The starting design is a 124-residue nanobody (VHH) directed at a thioredoxin-like fold domain-containing protein from Anaeromyxobacter sp. PSR-1. Its CDR1, CDR2 and framework rest against a target helix, while CDR3 runs along the neighboring loops. All structures, and all gains, losses and ties described here, come from computation rather than measurement.

Target sequence: MPTIQVFGTGCAPCKTMLRNVETAVAELHLDLQVEQVTRVQKMLEAGITGTPTLMVNGEIKSVGRVLDVDAIKAILGASRAETSK

Starting nanobody: QVQLVESGGGLVQTGDSLRLSCAASGRTSSIEAMGWFRQAPGKERELVAAIDARDGDTYYADFAKGRFTISRDNAKNMLYLRMSSLKPEDTAVYYCAAMAPDGSLPPGQLRLYWGQGTQVTVSS

Numbering is sequential along each chain, with no antibody scheme applied. Binder Ala33, Phe37, Leu47 and Met99 cover a hydrophobic patch formed by target Val40, Met43 and Leu44. Binder Asp57 forms a salt bridge with target Arg39, and binder Tyr59 lies against target Gln41. In CDR3, Gln109 contacts target Pro13, Thr51 and Pro52, while Leu110 and Leu112 pair backbone to backbone with target Thr51 and Thr49. Every mutation is made in the binder, on the running best, which is initially this design.

The first variant changes glutamate 32 to aspartate and alanine 33 to valine in CDR1. Glu32 grazes target Thr9 and Val40, and Ala33 sits against that valine. Predicted affinity decreases, and no reliable pose emerges. A branched side chain at 33 may crowd the helix, although the two mutations are not separated.

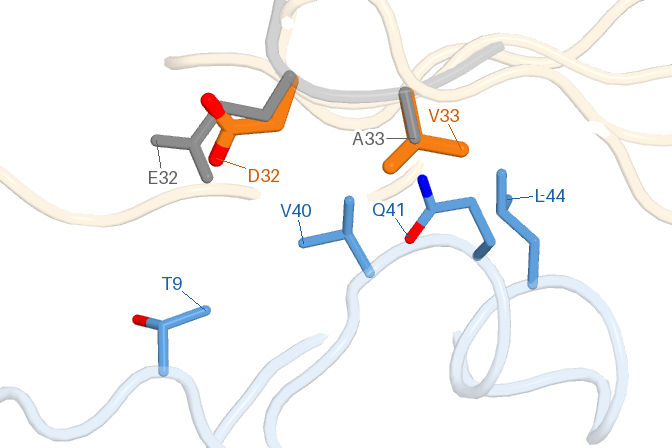
Valine 33 and aspartate 32, laid onto the earlier pose near target Thr9, Val40, Gln41 and Leu44, with old side chains gray, new ones orange and target residues blue. Dashes in these pictures mark polar contacts in a single prediction; the discussion ignores those that don't recur across predictions.

The next variant combines aspartate 55 to tyrosine with leucine 110 to glutamine. Asp55, in CDR2, has no stable contact, whereas the Leu110 backbone hydrogen-bonds to target Thr51. The pair is disfavored by the calculation, and the binder's placement becomes uncertain. Glutamine could offer the same backbone bonds, so any harm at 110 presumably comes from losing a hydrophobic side chain that steadies the loop.

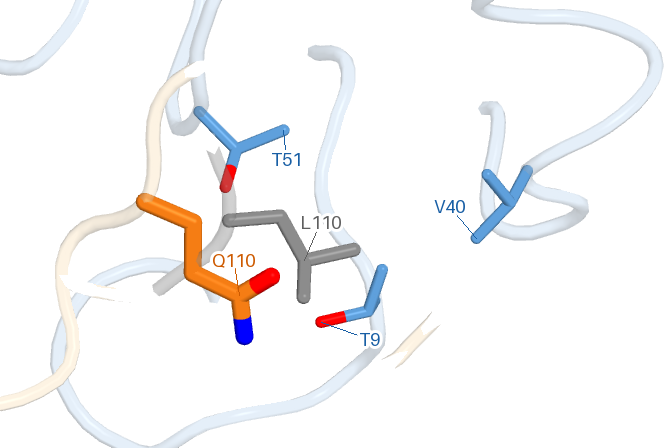
Leucine 110 to glutamine, with target Thr9, Val40 and Thr51.

Glutamate 32 to lysine is then tested with leucine 105 to glycine and proline 106 to alanine. Glu32 lightly meets target Thr9 and Val40, Leu105 has no lasting partner, and Pro106 brushes target Pro13. Predicted affinity is essentially unchanged. Lys32 rests on target Val40, but contacts with target Met43, Leu44 and Thr51 lapse elsewhere, perhaps offsetting it.

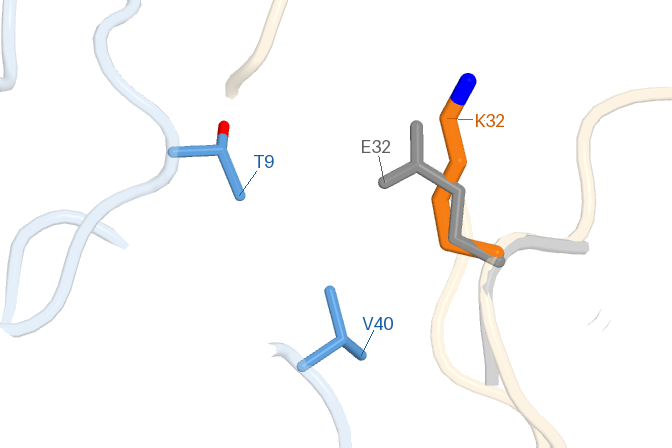
Glutamate 32 to lysine, with target Thr9 and Val40.

Mutating aspartate 57 to glutamine alters the CDR2 residue that pairs with target Arg39. The calculation is indifferent. Gln57 hydrogen-bonds to the same arginine, suggesting that a neutral polar group can stand in for the charge.

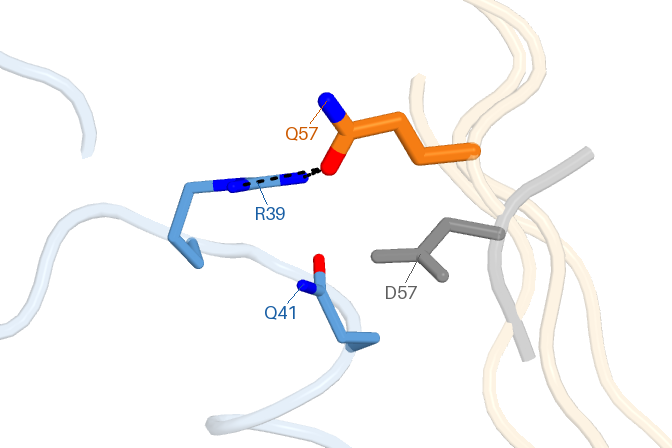
Aspartate 57 to glutamine, with target Arg39 and Gln41.

Alanine 50 to proline concerns a CDR2 residue that only skims target Gln41 and Leu44. Predicted binding stays about level. Pro50 presses against target Gln41, while binder Leu47 and Leu112 lose touch with target Leu44, apparently an even trade.

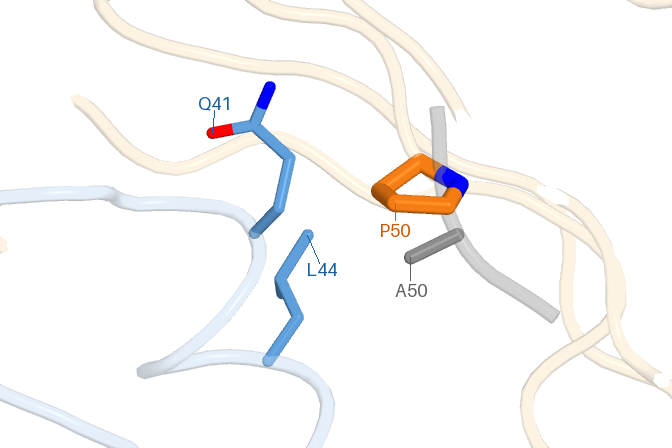
Alanine 50 to proline, with target Gln41 and Leu44.

The following variant joins tyrosine 59 to serine with glycine 108 to arginine. Tyr59 leans on target Gln41, and the Gly108 backbone hydrogen-bonds to target Thr9. This combination is expected to enhance affinity greatly and becomes the running best. Ser59 hydrogen-bonds to target Gln41 and Glu45, and Arg108 lies along target Gly10 and Cys11. Binder Asp57 and Gln109 gain hydrogen bonds to target Gln41 and Thr51, respectively, although some packing on target Leu44 is lost. A small hydroxyl plausibly suits the polar side of the helix better than a bulky ring, while arginine adds reach over the loop. Neither mutation can be credited alone.

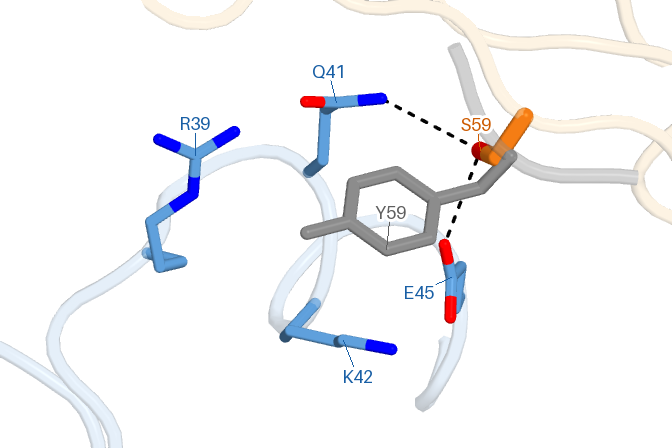
Tyrosine 59 to serine, with target Arg39, Gln41, Lys42 and Glu45.

Next come aspartate 57 to serine, threonine 58 to serine and proline 106 to leucine. Asp57 engages target Arg39 and Gln41, Thr58 grazes that glutamine, and Pro106 now rests on target Pro13. The set is predicted to diminish binding. Ser57 bonds to target Gln41 but no longer to Arg39, Ser58 changes little, and Leu106 leaves target Pro13. Binder Arg108 and Gln109 also lose contact with target Gly10 and Cys11, so loosening in either CDR could be responsible.

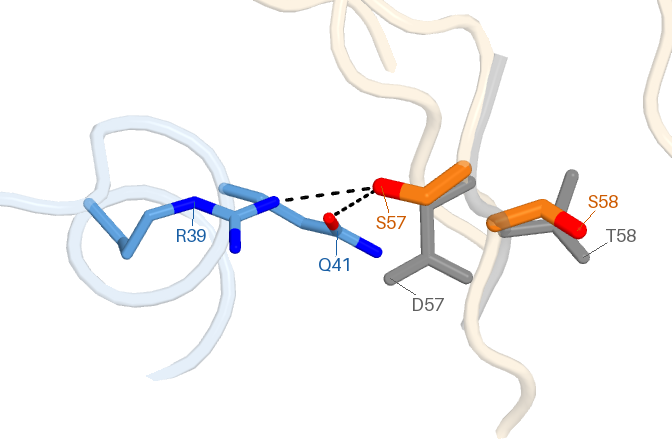
Aspartate 57 and threonine 58 to serine, with target Arg39 and Gln41.

Alanine 33 to methionine lengthens the side chain facing target Val40. Predicted affinity decreases sharply, and the complex has no dependable pose. As with valine earlier, the likely explanation is lack of room against the helix, and here the mutation acts alone.

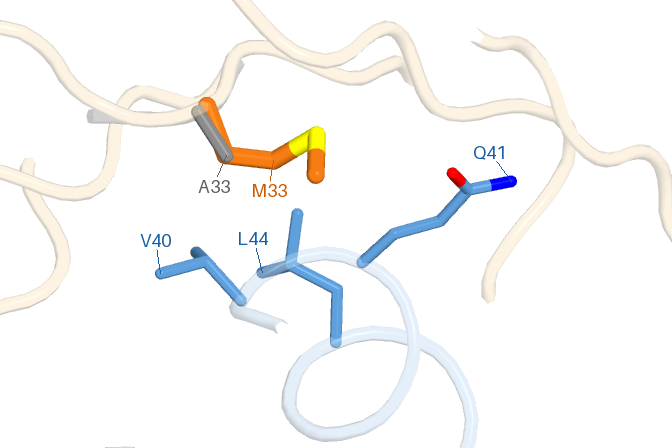
Alanine 33 to methionine, with target Val40, Gln41 and Leu44.

Aspartate 55 to tyrosine returns by itself, now that Asp55 forms a salt bridge with target Arg39. The computed effect is neutral. Tyr55 merely brushes the arginine, and binder Arg108 gains a hydrogen bond to the target Gly10 backbone. The salt bridge seems dispensable, which points to glutamine 110 as the earlier liability, albeit in a different background.

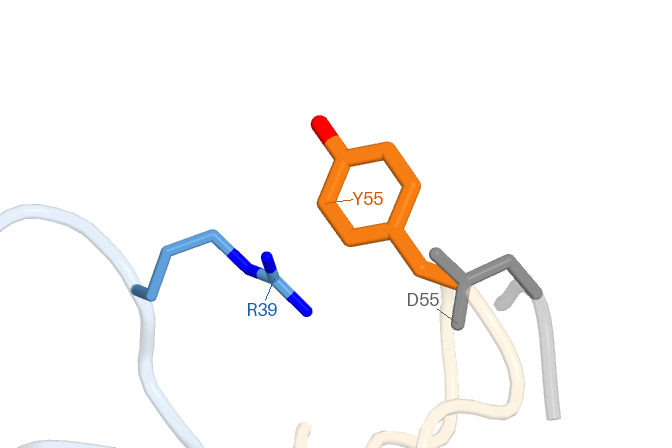
Aspartate 55 to tyrosine, with target Arg39.

Glutamine 109 to methionine changes a residue that contacts target Cys11, Pro13, Thr51 and Pro52 and hydrogen-bonds to the backbone of target Thr51 and Gly64. The mutation is expected to reduce affinity. Met109 retains only the target prolines, and binder Pro106 and Arg108 lose contacts too. Methionine fills a similar space but lacks the amide, which probably anchors CDR3 to the exposed target backbone.

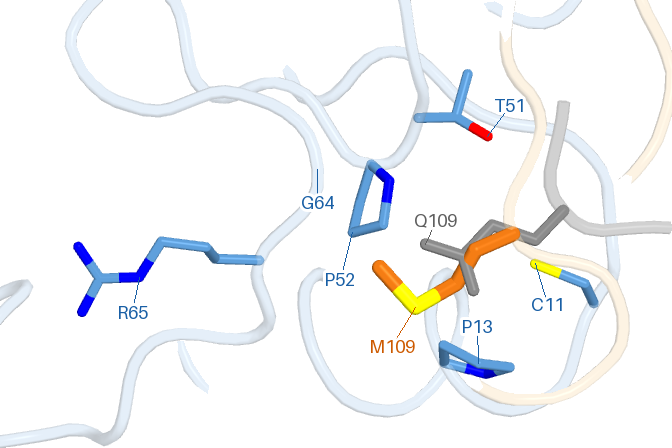
Glutamine 109 to methionine, with target Cys11, Pro13, Thr51, Pro52, Gly64 and Arg65.

Proline 106 to alanine, now alone, trims the residue lying on target Pro13. It is favored by the calculation and carried forward. Ala106 keeps that contact, and binder Gln109 loses its packing on target Thr51, so the contacts do not explain the gain. Removing the ring may let the loop settle more comfortably.

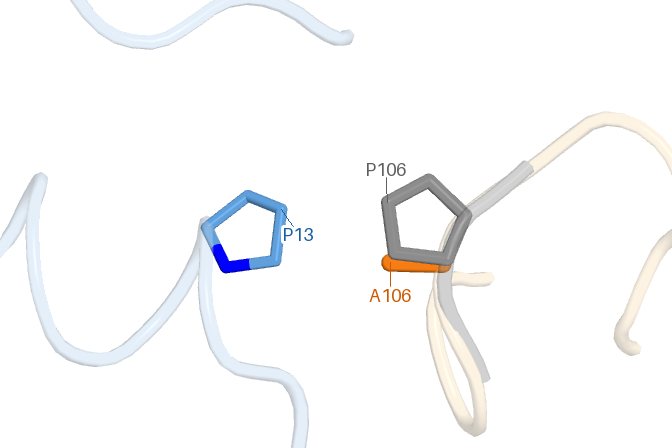
Proline 106 to alanine, with target Pro13.

Another variant combines alanine 50 to proline, methionine 99 to leucine and glycine 103 to proline. Ala50 skims target Gln41 and Leu44, Met99 now contacts target Val40 and Leu44, and Gly103 has no regular partner. The trio is predicted to boost binding, and all three mutations enter the running best. Pro50 fits against target Gln41 and Leu44, Leu99 covers target Val40 and Met43, and Pro103 stays clear, while binder Phe37, Asp57 and Leu110 give up some contact. Better-fitted hydrophobic packing or stiffer loops could contribute. Proline 50 was neutral alone in an earlier background, and the individual shares are unknown.

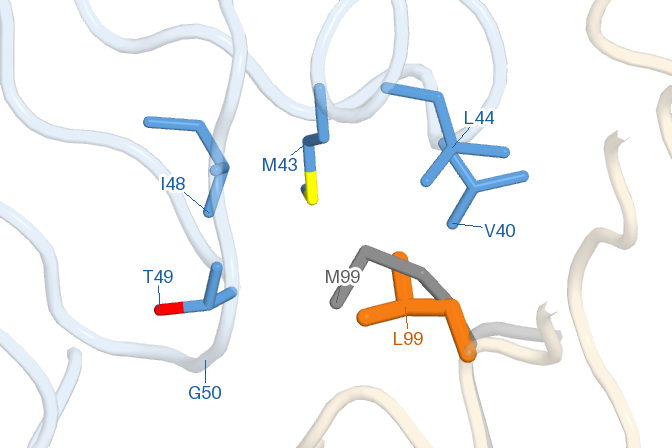
Methionine 99 to leucine, with target Val40, Met43, Leu44, Ile48, Thr49 and Gly50.

Alanine 33 to tryptophan is then combined with proline 50 to isoleucine and proline 107 to methionine. Ala33 contacts target Val40 and Leu44, Pro50 contacts target Gln41 and Leu44, and Pro107 grazes target Gly10 and Cys11. The calculation strongly disfavors this variant and finds no convincing pose. Crowding at 33 would match the methionine result, though the other mutations may add to it.

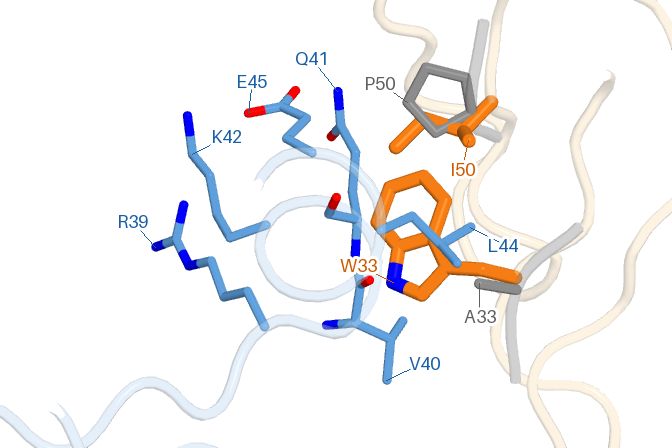
Isoleucine 50 and tryptophan 33, laid onto the earlier pose beside target Arg39, Val40, Gln41, Lys42, Leu44 and Glu45.

Glutamate 32 to histidine is paired with serine 104 to tyrosine. Glu32 now lies on target Val40, and Ser104 makes no persistent contact. Predicted affinity holds steady. His32 preserves the valine contact and Tyr104 finds no partner, suggesting that neither site is selective.

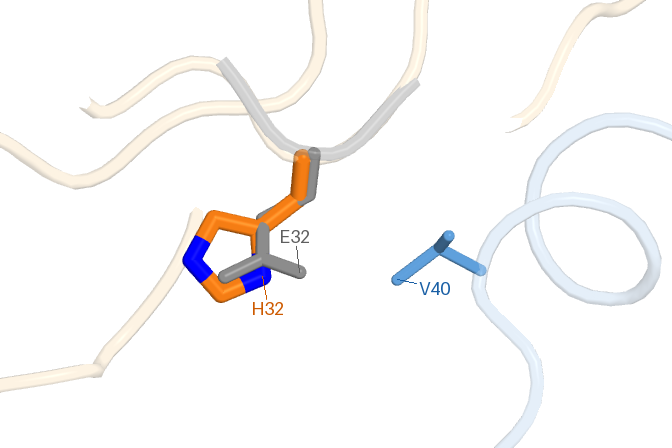
Glutamate 32 to histidine, with target Val40.

Aspartate 55 to threonine alters a residue that again lacks a stable contact. No appreciable change in binding is predicted. Thr55 also stays off the target, consistent with a peripheral position, although binder Asp52 now touches target Val40.

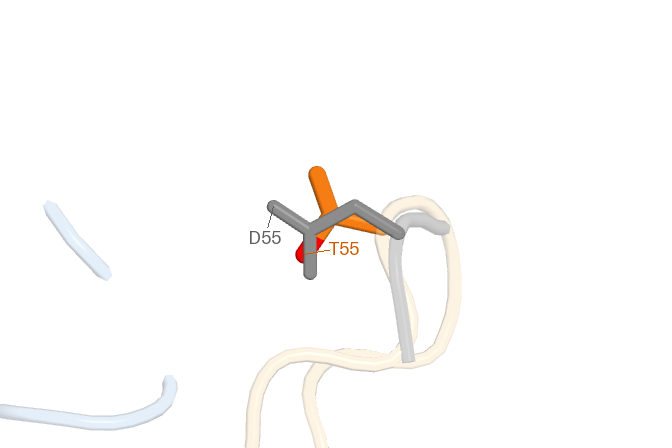
Aspartate 55 to threonine, with no target residue close enough to draw.

Alanine 53 to valine and proline 101 to serine affect two residues without steady target contacts. The calculation rates the variant about equal to the running best. Both replacements remain unengaged. Binder Arg108 shifts from target Gly10 to hydrogen bonds with Thr9, and binder Gln109 loses its bond to target Gly64, changes that may roughly cancel.

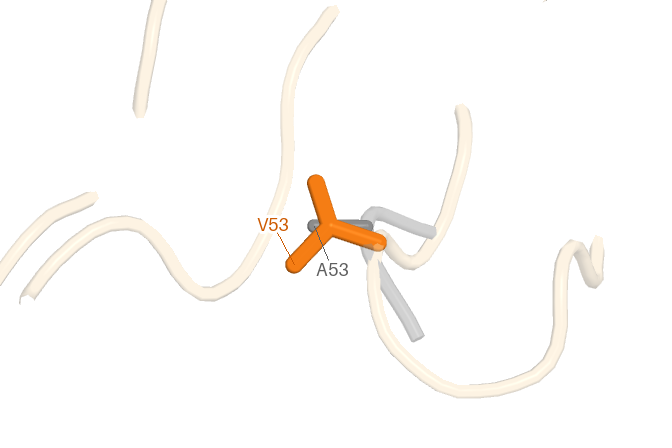
Alanine 53 to valine, with no target residue near enough to show.

Glutamate 32 to histidine, alanine 53 to valine and serine 104 to tyrosine are then brought together, with only Glu32 touching the target, at Val40. Predicted affinity is again much the same. His32 keeps that contact and the other two stay clear, so combining these tolerated mutations appears to add little.

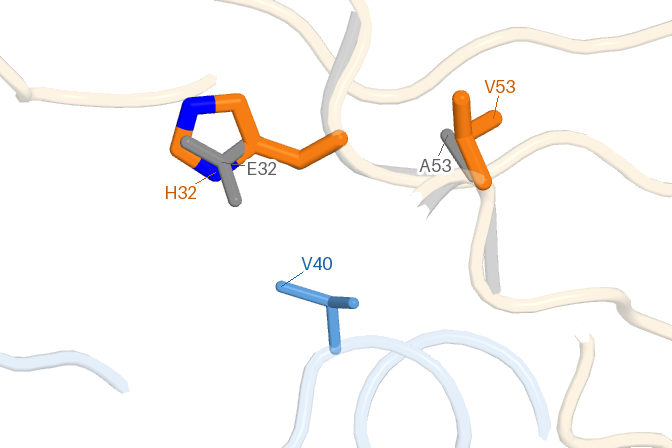
Glutamate 32 to histidine and alanine 53 to valine, with target Val40.

The best design overall carries alanine 50 to proline, tyrosine 59 to serine, methionine 99 to leucine, glycine 103 to proline, proline 106 to alanine and glycine 108 to arginine. Its interface is modelled with confidence, and its predicted affinity far exceeds that of the start.

Final nanobody: QVQLVESGGGLVQTGDSLRLSCAASGRTSSIEAMGWFRQAPGKERELVAPIDARDGDTSYADFAKGRFTISRDNAKNMLYLRMSSLKPEDTAVYYCAALAPDPSLAPRQLRLYWGQGTQVTVSS

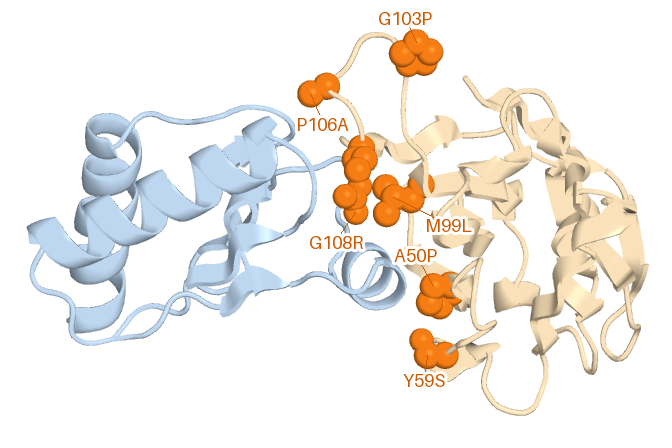
The final complex, with the target pale blue, the binder pale orange and side chains that differ from the start as orange spheres.

Against this target, the predictions favor compact hydrophobic residues over the patch at Val40, Met43 and Leu44, supplied by binder Ala33, Pro50 and Leu99. They favor binder Ser59 facing target Gln41 and Glu45, together with binder Arg108 along target Gly10. In CDR3 they prefer alanine at 106 against target Pro13, the Gln109 amide bonded to the backbone of target Thr51 and Gly64, and leucines at 110 and 112 pairing with the backbone of target Thr51 and Thr49. Binder positions 32, 53, 55, 101 and 104 appear permissive, and a salt bridge to target Arg39 seems optional. The predictions argue against enlarging binder Ala33, removing the amide at 109 and, less certainly, placing a polar side chain at 110.